Researcher: The target is a bacterial addiction module toxin of the RelE/StbE family. Where does our antibody Fv meet it?

Modeller: On a largely helical face, with neighbouring strands and loops. Every structure and outcome here is computed, with nothing measured in an assay.

Researcher: The target sequence is MRKIEHTGQFKRDYKRETKGPHRQTLQSDFVAIVTALAHDQVLADKHHDHSLSGDWKDHRDCHVKPDLVLIYRKPDDNVLQLVRLGSHSELGL

The starting antibody is VH: QVQLQQPGAEVVKPGASVRLSCKASGYTFTRYVMNWVKQRPGQGLEWIGNIYPYDGDTNHNEKFKSKATLTADTSSSTAYMQLSSLTSDDSAVYYCARGLLFAPAMDYWGQGTTLTVSS VL: DVQMTQSPASLSVSVGETVTITCRASENIEFFLAWYQQKQGKSPQLLVYAADDLEAGVPSRFSGSGSGTQYSLKINSLQSEDFGSYYCQHHTDTSSTFGSGTKLEIK

Folding the sequences together gives this model.
């Protein structure tokens, strides 16, 4: 399993989301998605996992819920970095 | 209902090994890490290590790296900790506690196993 | 390794008083801190996670606060069931550290 790392902004995003409507998702479906990503598993189509471009070059976007987005990257073969978590609006998407 | 079931007590002789168990129920065992925590009588809590049952990945407090071996059996939803080369310093209550992979909280705890190392 | 300095080691207080317990981390831990209550003879119970989020079923007289390296647990209007030991805990994906504990006793 890849080592899971967090950016400072992800930690703040995560804390915000624990107080919102997705609290239970963070303790269930989100854990499953992060685990799958850490094992280089392909996510189900409903998660819309895809590469980003522009300011988000080398990052990926996946949907934990339709309006709960994880931005992540794999900077090498051994790391999964969690970068942002939030709604499309929150993340400027 | 999340439950972590541990035996209440174990008595062993110095120099022996013991395997402590923690049987989980009421949740998906492979979605959470299992932590192990030591508490000597009248003392505070000390983290031993954890295991992620999904893939068996483990982390240890460096103090316990040679003392404790952590395993999990996903077919029985049971986490195990083997303690080796027991001494009187190993006499303590040992808790298992469920945690999230990337969150700092241990939200459910077993009742603890009291280990007594006595000649 | 992150070191957690918890204070005070013990408090003797009366029902109805307000108490504050502090934890200081040796480095910035960015809200990855929890608080636990342990009543005598029982296993620990989670009170607060993510520094200031109350676990379900925890009375609102408990509150967590802090950021960076300094964190506090506050108990307003202490009840008789609140006496026991309290621990802070910092957790990463690969390690965990408990504070040394605070024993809260009836005065």
């Amino acid at each position: 399993m890849r080592k899971i790392e967090h950016t400072g902004q992800f930690k703040r995003d995560y804390k915000r989301e624990t107080k919102g409507p997705h609290r239970q998702t963070l303790q269930s479906d989100f854990v499953a998605i992060v685990t799958a990503l850490a094992h280089d598993q392909v996510l189900a189509d409903k998660h819309h996992d895809h590469s980003l471009s522009g300011d988000w070059k080398d990052h990926r976007d996946c949907h934990v819920k339709p309006d709960l987005v994880l931005i992540y990257r794999k900077p090498d073969d051994n790391v999964l970095q969690l970068v942002r978590l939030g709604s499309h609006s929150e993340l400027g998407l | 209902q999340v439950q972590l079931q541990q035996p209440g007590a174990e008595v062993v002789k110095p120099g022996a090994s013991v395997r402590l168990s923690c049987k989980a129920s009421g949740y998906t065992f492979t979605r959470y890490v299992m932590n192990w925590v030591k508490q000597r009588p009248g003392q505070g809590l000390e983290w031993i290590g954890n295991i992620y049952p999904y893939d068996g990945d483990t982390n240890h407090n460096e103090k316990f790296k040679s003392k404790a071996t952590l395993t999990a059996d996903t077919s029985s939803s049971t986490a195990y900790m083997q303690l080796s080369s027991l001494t009187s310093d190993d006499s303590a209550v040992y808790y298992c506690a469920r945690g999230l992979l990337f969150a700092p909280a241990m939200d459910y705890w077993g009742q603890g196993t009291t280990l007594t190392v006595s000649s | 390794d992150v070191q957690m300095t918890q204070s005070p080691a013990s408090l003797s207080v009366s029902v109805g008083e307000t108490v504050t317990i502090t934890c200081r981390a040796s480095e910035n831990i960015e809200f990855f801190l929890a608080w636990y209550q342990q009543k005598q003879g029982k296993s620990p119970q989670l009170l607060v996670y993510a520094a200031d989020d109350l676990e379900a079923g925890v009375p609102s007289r408990f509150s967590g606060s802090g950021s960076g390296t300094q964190y506090s647990l506050k108990i307003n209007s202490l009840q008789s069931e609140d006496f026991g030991s309290y621990y802070c805990q910092h957790h990463t994906d690969t390690s965990s550290t408990f504070g040394s504990g605070t024993k809260l006793e009836i005065k």

Numbering is sequential along each chain. Residues marked heavy or light are the antibody's, and the rest are the target's.

The first variant changes light aspartate 93 to tryptophan, in CDR-L3, where the aspartate grazes Lys3 and Ile4. What's the binding verdict?

Modeller: Unfavourable: weaker predicted binding, so the start remains the working design. No reliable pose emerges, but the large ring may fit poorly beside this target strand.

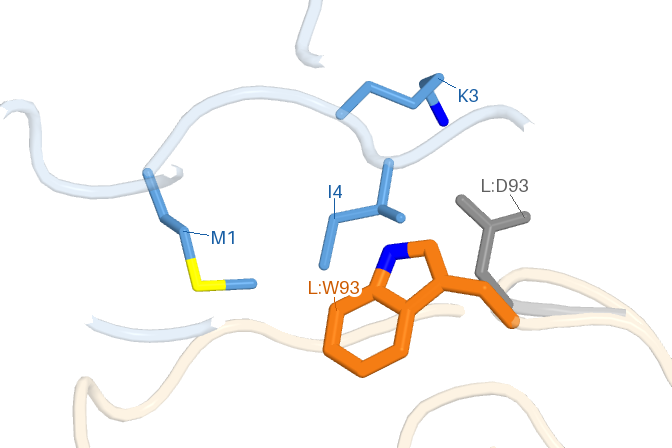
Light aspartate 93 to tryptophan near Met1, Lys3 and Ile4, with the old side chain gray, the new one orange and target residues blue. Only one of the repeated predictions is pictured each time, with dashes for its possible hydrogen bonds; the text counts only contacts that most of the models share.

Researcher: Take heavy arginine 31 to lysine, heavy tyrosine 52 to isoleucine, and light phenylalanines 31 and 32 to leucine. The arginine skims the helix around Val31, the tyrosine contacts Met1 and hydrogen-bonds to Thr35, and the phenylalanines lie against Lys15 and Lys11 respectively. Harmful or helpful?

Modeller: Very harmful, by prediction, and the pose is uncertain. Losing aromatic surface may matter, but no single mutation can be blamed.

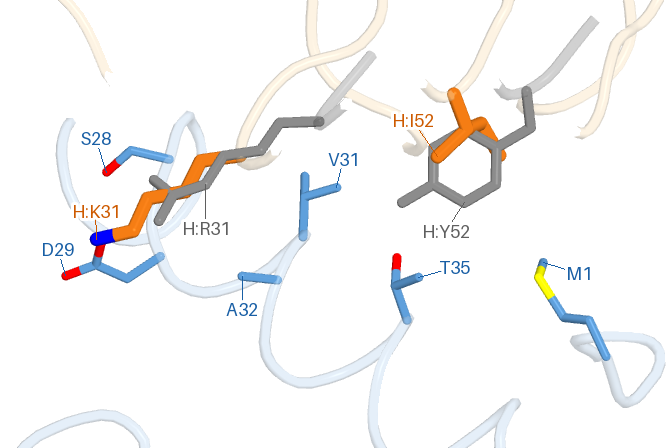
Heavy arginine 31 to lysine and tyrosine 52 to isoleucine, with Met1, Val31, Ala32 and Thr35.

Researcher: In CDR-L2, light Asp52 forms salt bridges with Lys15 and Lys19. Does light aspartate 52 to serine make a weaker or stronger partner?

Modeller: Weaker, the prediction suggests. The variant has no dependable pose, but serine cannot offer the negative charge that probably suits these lysines.

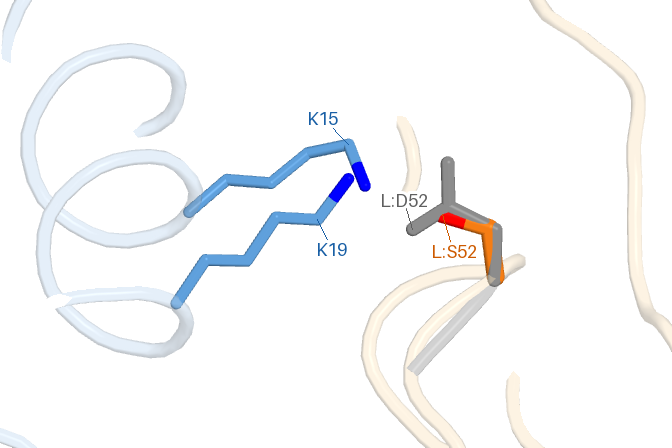
Light aspartate 52 to serine, laid onto the earlier pose, with Lys15 and Lys19.

Researcher: Nearby, light Ala50 only brushes Lys15. Can light alanine 50 to glutamine out-bind the working design?

Modeller: Yes, it is predicted to, and it becomes the working design. Light Gln50 rests against Lys15, makes a backbone hydrogen bond with it and hydrogen-bonds to Thr18, although light Asp53 stops leaning on Lys19. The longer polar side chain seems to bridge a gap that alanine leaves.

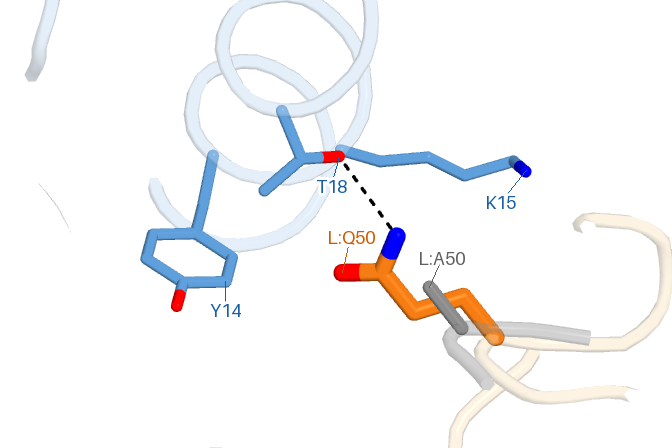
Light alanine 50 to glutamine, with Tyr14, Lys15 and Thr18.

Researcher: Is heavy tyrosine 52 to asparagine favourable? That CDR-H2 ring sits against Met1 and Thr35, hydrogen-bonding to the latter.

Modeller: No, it is predicted to be unfavourable. Asparagine keeps only a faint touch on Met1. It can form hydrogen bonds, but probably lacks the reach and surface needed here.

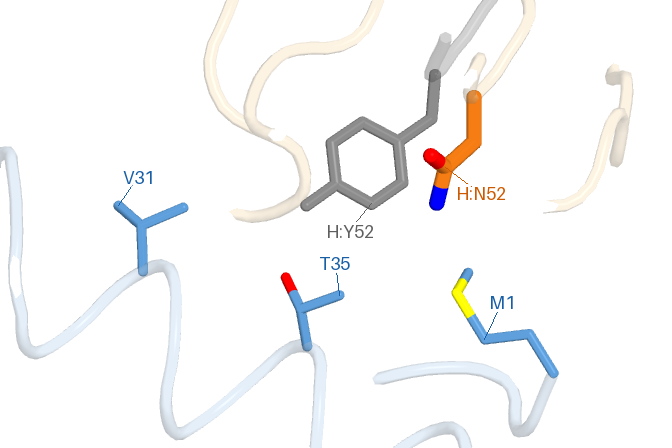
Heavy tyrosine 52 to asparagine, with Met1, Val31 and Thr35.

Researcher: In CDR-H3, heavy Phe102 nestles among His6, Tyr14, Phe30, Val31 and Val34. In which direction does heavy phenylalanine 102 to lysine push binding?

Modeller: Sharply downward in the prediction, with no settled pose. Burying a charge in this mostly hydrophobic pocket is likely to be costly.

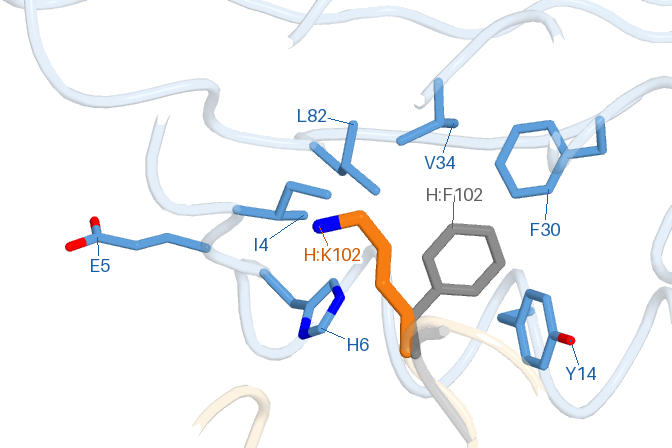
Heavy phenylalanine 102 to lysine, laid onto the earlier pose, with His6, Tyr14, Phe30 and Val34.

Researcher: Consider heavy tyrosine 52 to methionine, heavy tyrosine 54 to arginine, light phenylalanine 31 to proline and light aspartate 53 to glycine. The tyrosines cover Met1, Thr35 and His39 and hydrogen-bond to Thr35 and Gln41. The phenylalanine meets Lys11, Arg12 and Lys15, and the aspartate pairs with Lys15 and Lys19. What's the verdict?

Modeller: Very unfavourable: much weaker predicted binding, without a trustworthy pose. Rings and a charge disappear together, so their effects cannot be separated.

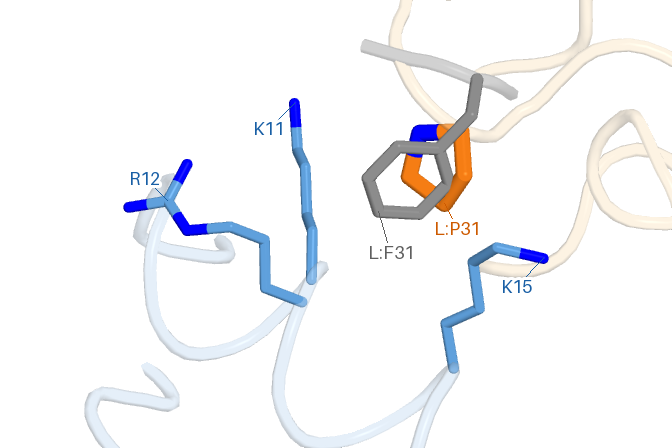
Light phenylalanine 31 to proline, laid onto the earlier pose, with Lys11, Arg12 and Lys15.

Researcher: Light Asp93 now just skirts Ile4, Glu5 and His6. Is light aspartate 93 to glutamine harmful or helpful?

Modeller: Helpful, as modelled, and it joins the working design. Glutamine lies against Ile4 and hydrogen-bonds to its backbone. Since tryptophan fares worse here, the gain probably comes from a flexible amide reaching the strand, beyond simply removing the charge.

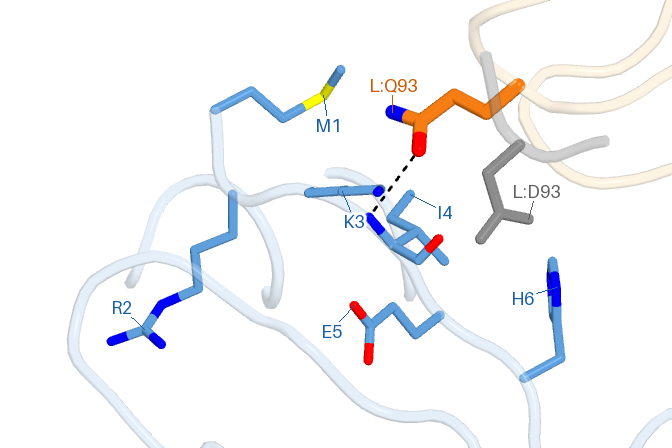
Light aspartate 93 to glutamine, with the target stretch from Met1 to His6.

Researcher: What about heavy phenylalanine 102 to tryptophan, where the ring contacts Tyr14, Phe30, Val31 and Val34? A weaker or stronger partner?

Modeller: Weaker, it appears from the prediction. Tryptophan keeps those neighbours except Val34. Heavy Arg31 gains contact with Val31, but heavy Tyr32 loses its hydrogen bond to the Gln27 backbone. With the surrounding loops as they are, the larger ring may not seat well.

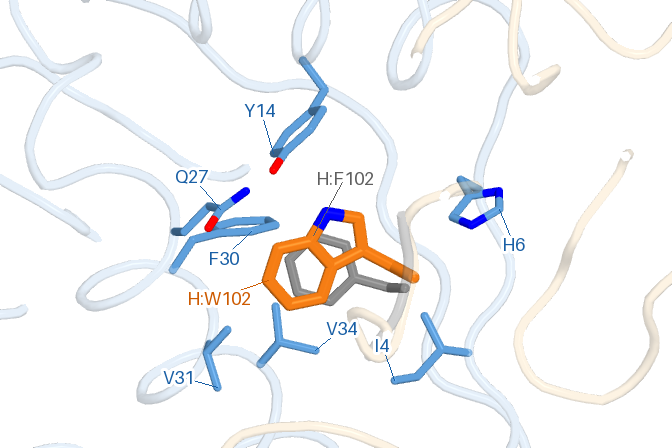
Heavy phenylalanine 102 to tryptophan, with Tyr14, Gln27, Phe30, Val31 and Val34.

Researcher: In CDR-H1, heavy Arg31 rests on Ala32. Can heavy arginine 31 to asparagine out-bind the working design?

Modeller: No, it falls short in the prediction. Asparagine merely grazes Val31 and Ala32, and heavy Asp55 stops pressing on His39, though light Asp52 regains a salt bridge with Lys19. The shorter side chain probably covers too little of the helix.

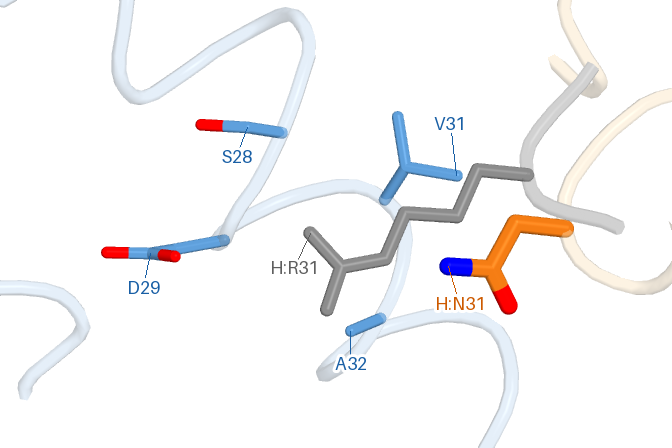
Heavy arginine 31 to asparagine, with Ser28, Asp29, Val31 and Ala32.

Researcher: Combine heavy aspartate 55 to isoleucine, heavy leucine 101 to valine, light glutamine 50 to glutamate and light aspartate 52 to glutamate. In order, these residues hydrogen-bond to His39, contact Met1 and Ile4, engage Tyr14, Lys15 and Thr18, and pair with Lys15. Is that favourable?

Modeller: No, it is predicted to be strongly unfavourable, and the pose is unreliable. Glutamates look plausible beside lysines, but any benefit is outweighed, and the cause is unresolved.

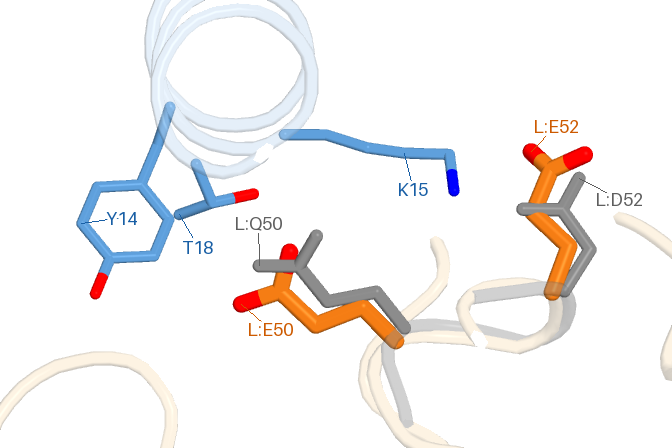
Light glutamine 50 and aspartate 52 to glutamate, laid onto the earlier pose, with Tyr14, Lys15 and Thr18.

Researcher: Take heavy phenylalanine 102 to tryptophan, heavy proline 104 to glycine, light phenylalanine 32 to proline and light aspartate 53 to methionine. Heavy Phe102 occupies its pocket, heavy Pro104 has no lasting target contact, light Phe32 meets His6 and Lys11, and light Asp53 pairs with Lys15 and Lys19. Which way does binding move?

Modeller: Sharply upward, by prediction, making this the working design. The pose shifts. Heavy Trp102 contacts His6, Phe10, Tyr14 and Phe30, and light Met53 lies along Lys11, Tyr14 and Lys15. Neither heavy Gly104 nor light Pro32 keeps a steady contact. Heavy Tyr52 leaves Thr35, while heavy Arg31 reaches it. Heavy Tyr32 gains Val31 and trades its bond to the Gln27 backbone for one to the side chain.

Tryptophan alone is unfavourable, so its companions may reshape the loops to accommodate it, while methionine may suit the lysines' hydrocarbon stems. The credit belongs to the combination.

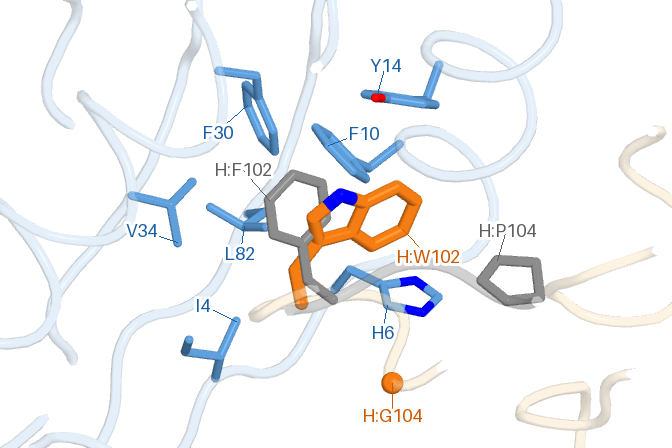
Heavy phenylalanine 102 to tryptophan and proline 104 to glycine, with His6, Phe10, Tyr14 and Phe30.

Researcher: Now heavy arginine 31 to lysine, heavy tyrosine 54 to tryptophan, heavy leucine 101 to tryptophan and light tyrosine 49 to aspartate. The arginine contacts Ala32 and Thr35, heavy Tyr54 covers Thr35 and His39, and the leucine sits among Met1, Ile4, Val34 and Thr35. Light Tyr49, in the framework, brushes Tyr14 and Thr18. The verdict?

Modeller: Very unfavourable: far weaker predicted binding, with no convincing pose. The tryptophans may crowd the surface around Thr35, though that is untested individually.

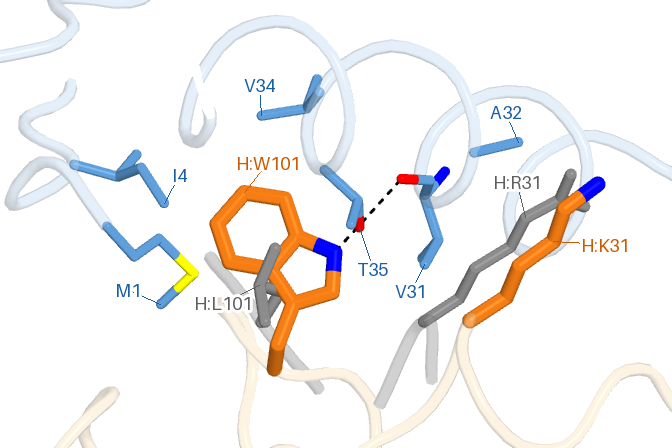
Heavy leucine 101 to tryptophan and arginine 31 to lysine, with Met1, Ile4, Ala32, Val34 and Thr35.

Researcher: Consider heavy tyrosine 32 to tryptophan, heavy tyrosine 52 to serine, heavy aspartate 55 to glutamate and light tyrosine 49 to phenylalanine. Heavy Tyr32 hydrogen-bonds to Gln27 and contacts Val31, and heavy Tyr52 rests on Met1. The aspartate skims Met1 and His39, and light Tyr49 skims Tyr14 and Thr18. Harmful or helpful?

Modeller: Very harmful, as computed, despite some gains: heavy Glu55 hydrogen-bonds to His39, and light Phe49 settles against Tyr14. Heavy Trp32 still touches Gln27 and Val31, but both it and heavy Arg98 lack the earlier hydrogen bonds to Gln27. Heavy Ser52 leaves Met1, heavy Tyr54 loses Thr35 and heavy Leu101 loses Val34. Together, those losses probably dominate.

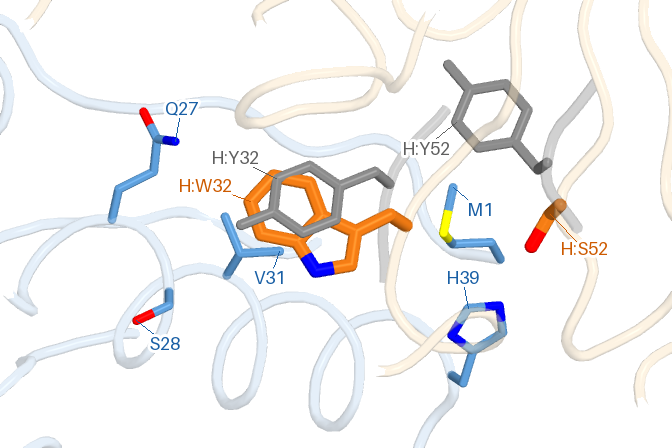
Heavy tyrosine 32 to tryptophan and tyrosine 52 to serine, with Met1, Gln27, Val31 and His39.

Researcher: On the heavy chain, take arginine 31 to lysine, tyrosine 54 to lysine, leucine 101 to glutamine and tryptophan 102 to tyrosine. The first three converge on Thr35, the leucine also meeting Met1, Ile4 and Val34, and the tryptophan contacts His6, Phe10, Tyr14 and Phe30. A weaker or stronger partner?

Modeller: Much weaker, the prediction indicates, and no pose is secure. Making the hydrophobic centre more polar may contribute, but the mutations are confounded.

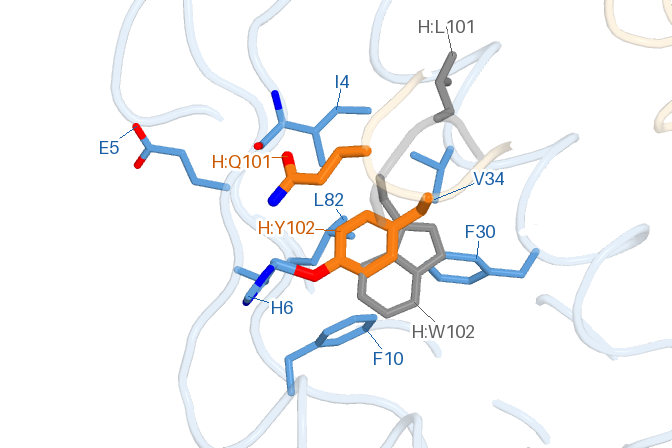
Heavy tryptophan 102 to tyrosine and leucine 101 to glutamine, with Ile4, His6, Phe10, Phe30 and Val34.

Researcher: Which design is best overall?

Modeller: The one carrying heavy Trp102 and Gly104 with light Pro32, Gln50, Met53 and Gln93. Its modelled interface is confident, and its predicted binding is far better than the start's.

Its sequence is VH: QVQLQQPGAEVVKPGASVRLSCKASGYTFTRYVMNWVKQRPGQGLEWIGNIYPYDGDTNHNEKFKSKATLTADTSSSTAYMQLSSLTSDDSAVYYCARGLLWAGAMDYWGQGTTLTVSS VL: DVQMTQSPASLSVSVGETVTITCRASENIEFPLAWYQQKQGKSPQLLVYQADMLEAGVPSRFSGSGSGTQYSLKINSLQSEDFGSYYCQHHTQTSSTFGSGTKLEIK

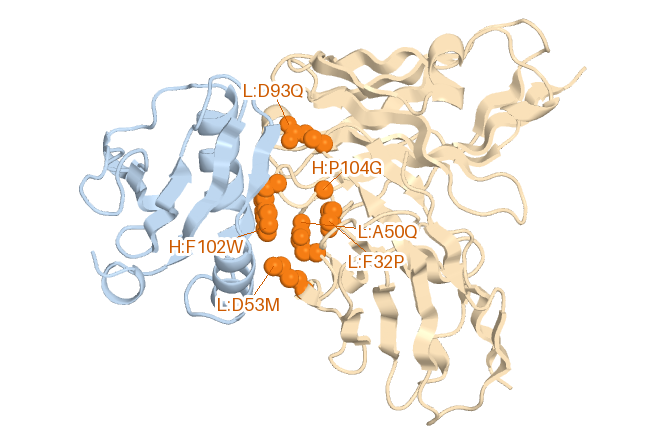
The final complex, with the target pale blue, the antibody pale orange and side chains differing from the start as orange spheres.

Researcher: What does this target want from a binder?

Modeller: The predictions favour a hydrophobic centre: heavy Leu101 against Met1, Ile4, Val34 and Thr35, and an aromatic at heavy 102 against Tyr14 and Phe30. Tryptophan wins there only with its accompanying mutations.

Around that centre, they favour heavy Tyr52 on Met1 and the long heavy Arg31 on Ala32 and Thr35. The best design also keeps heavy Tyr54 on Thr35 and His39, and hydrogen bonds to Gln27 from heavy Tyr32, Arg98 and Asp107.

On the light chain, they favour Gln93 bonding to the backbone of Arg2 and Ile4. The target's Lys11 and Lys15 suit a mixture of charge from light Asp52, polar contact from light Gln50, and nonpolar surface from light Phe31 and Met53.

They argue against a charge at heavy 102, a bulky ring at light 93, shortening heavy 31 or 52, and removing the acid at light 52.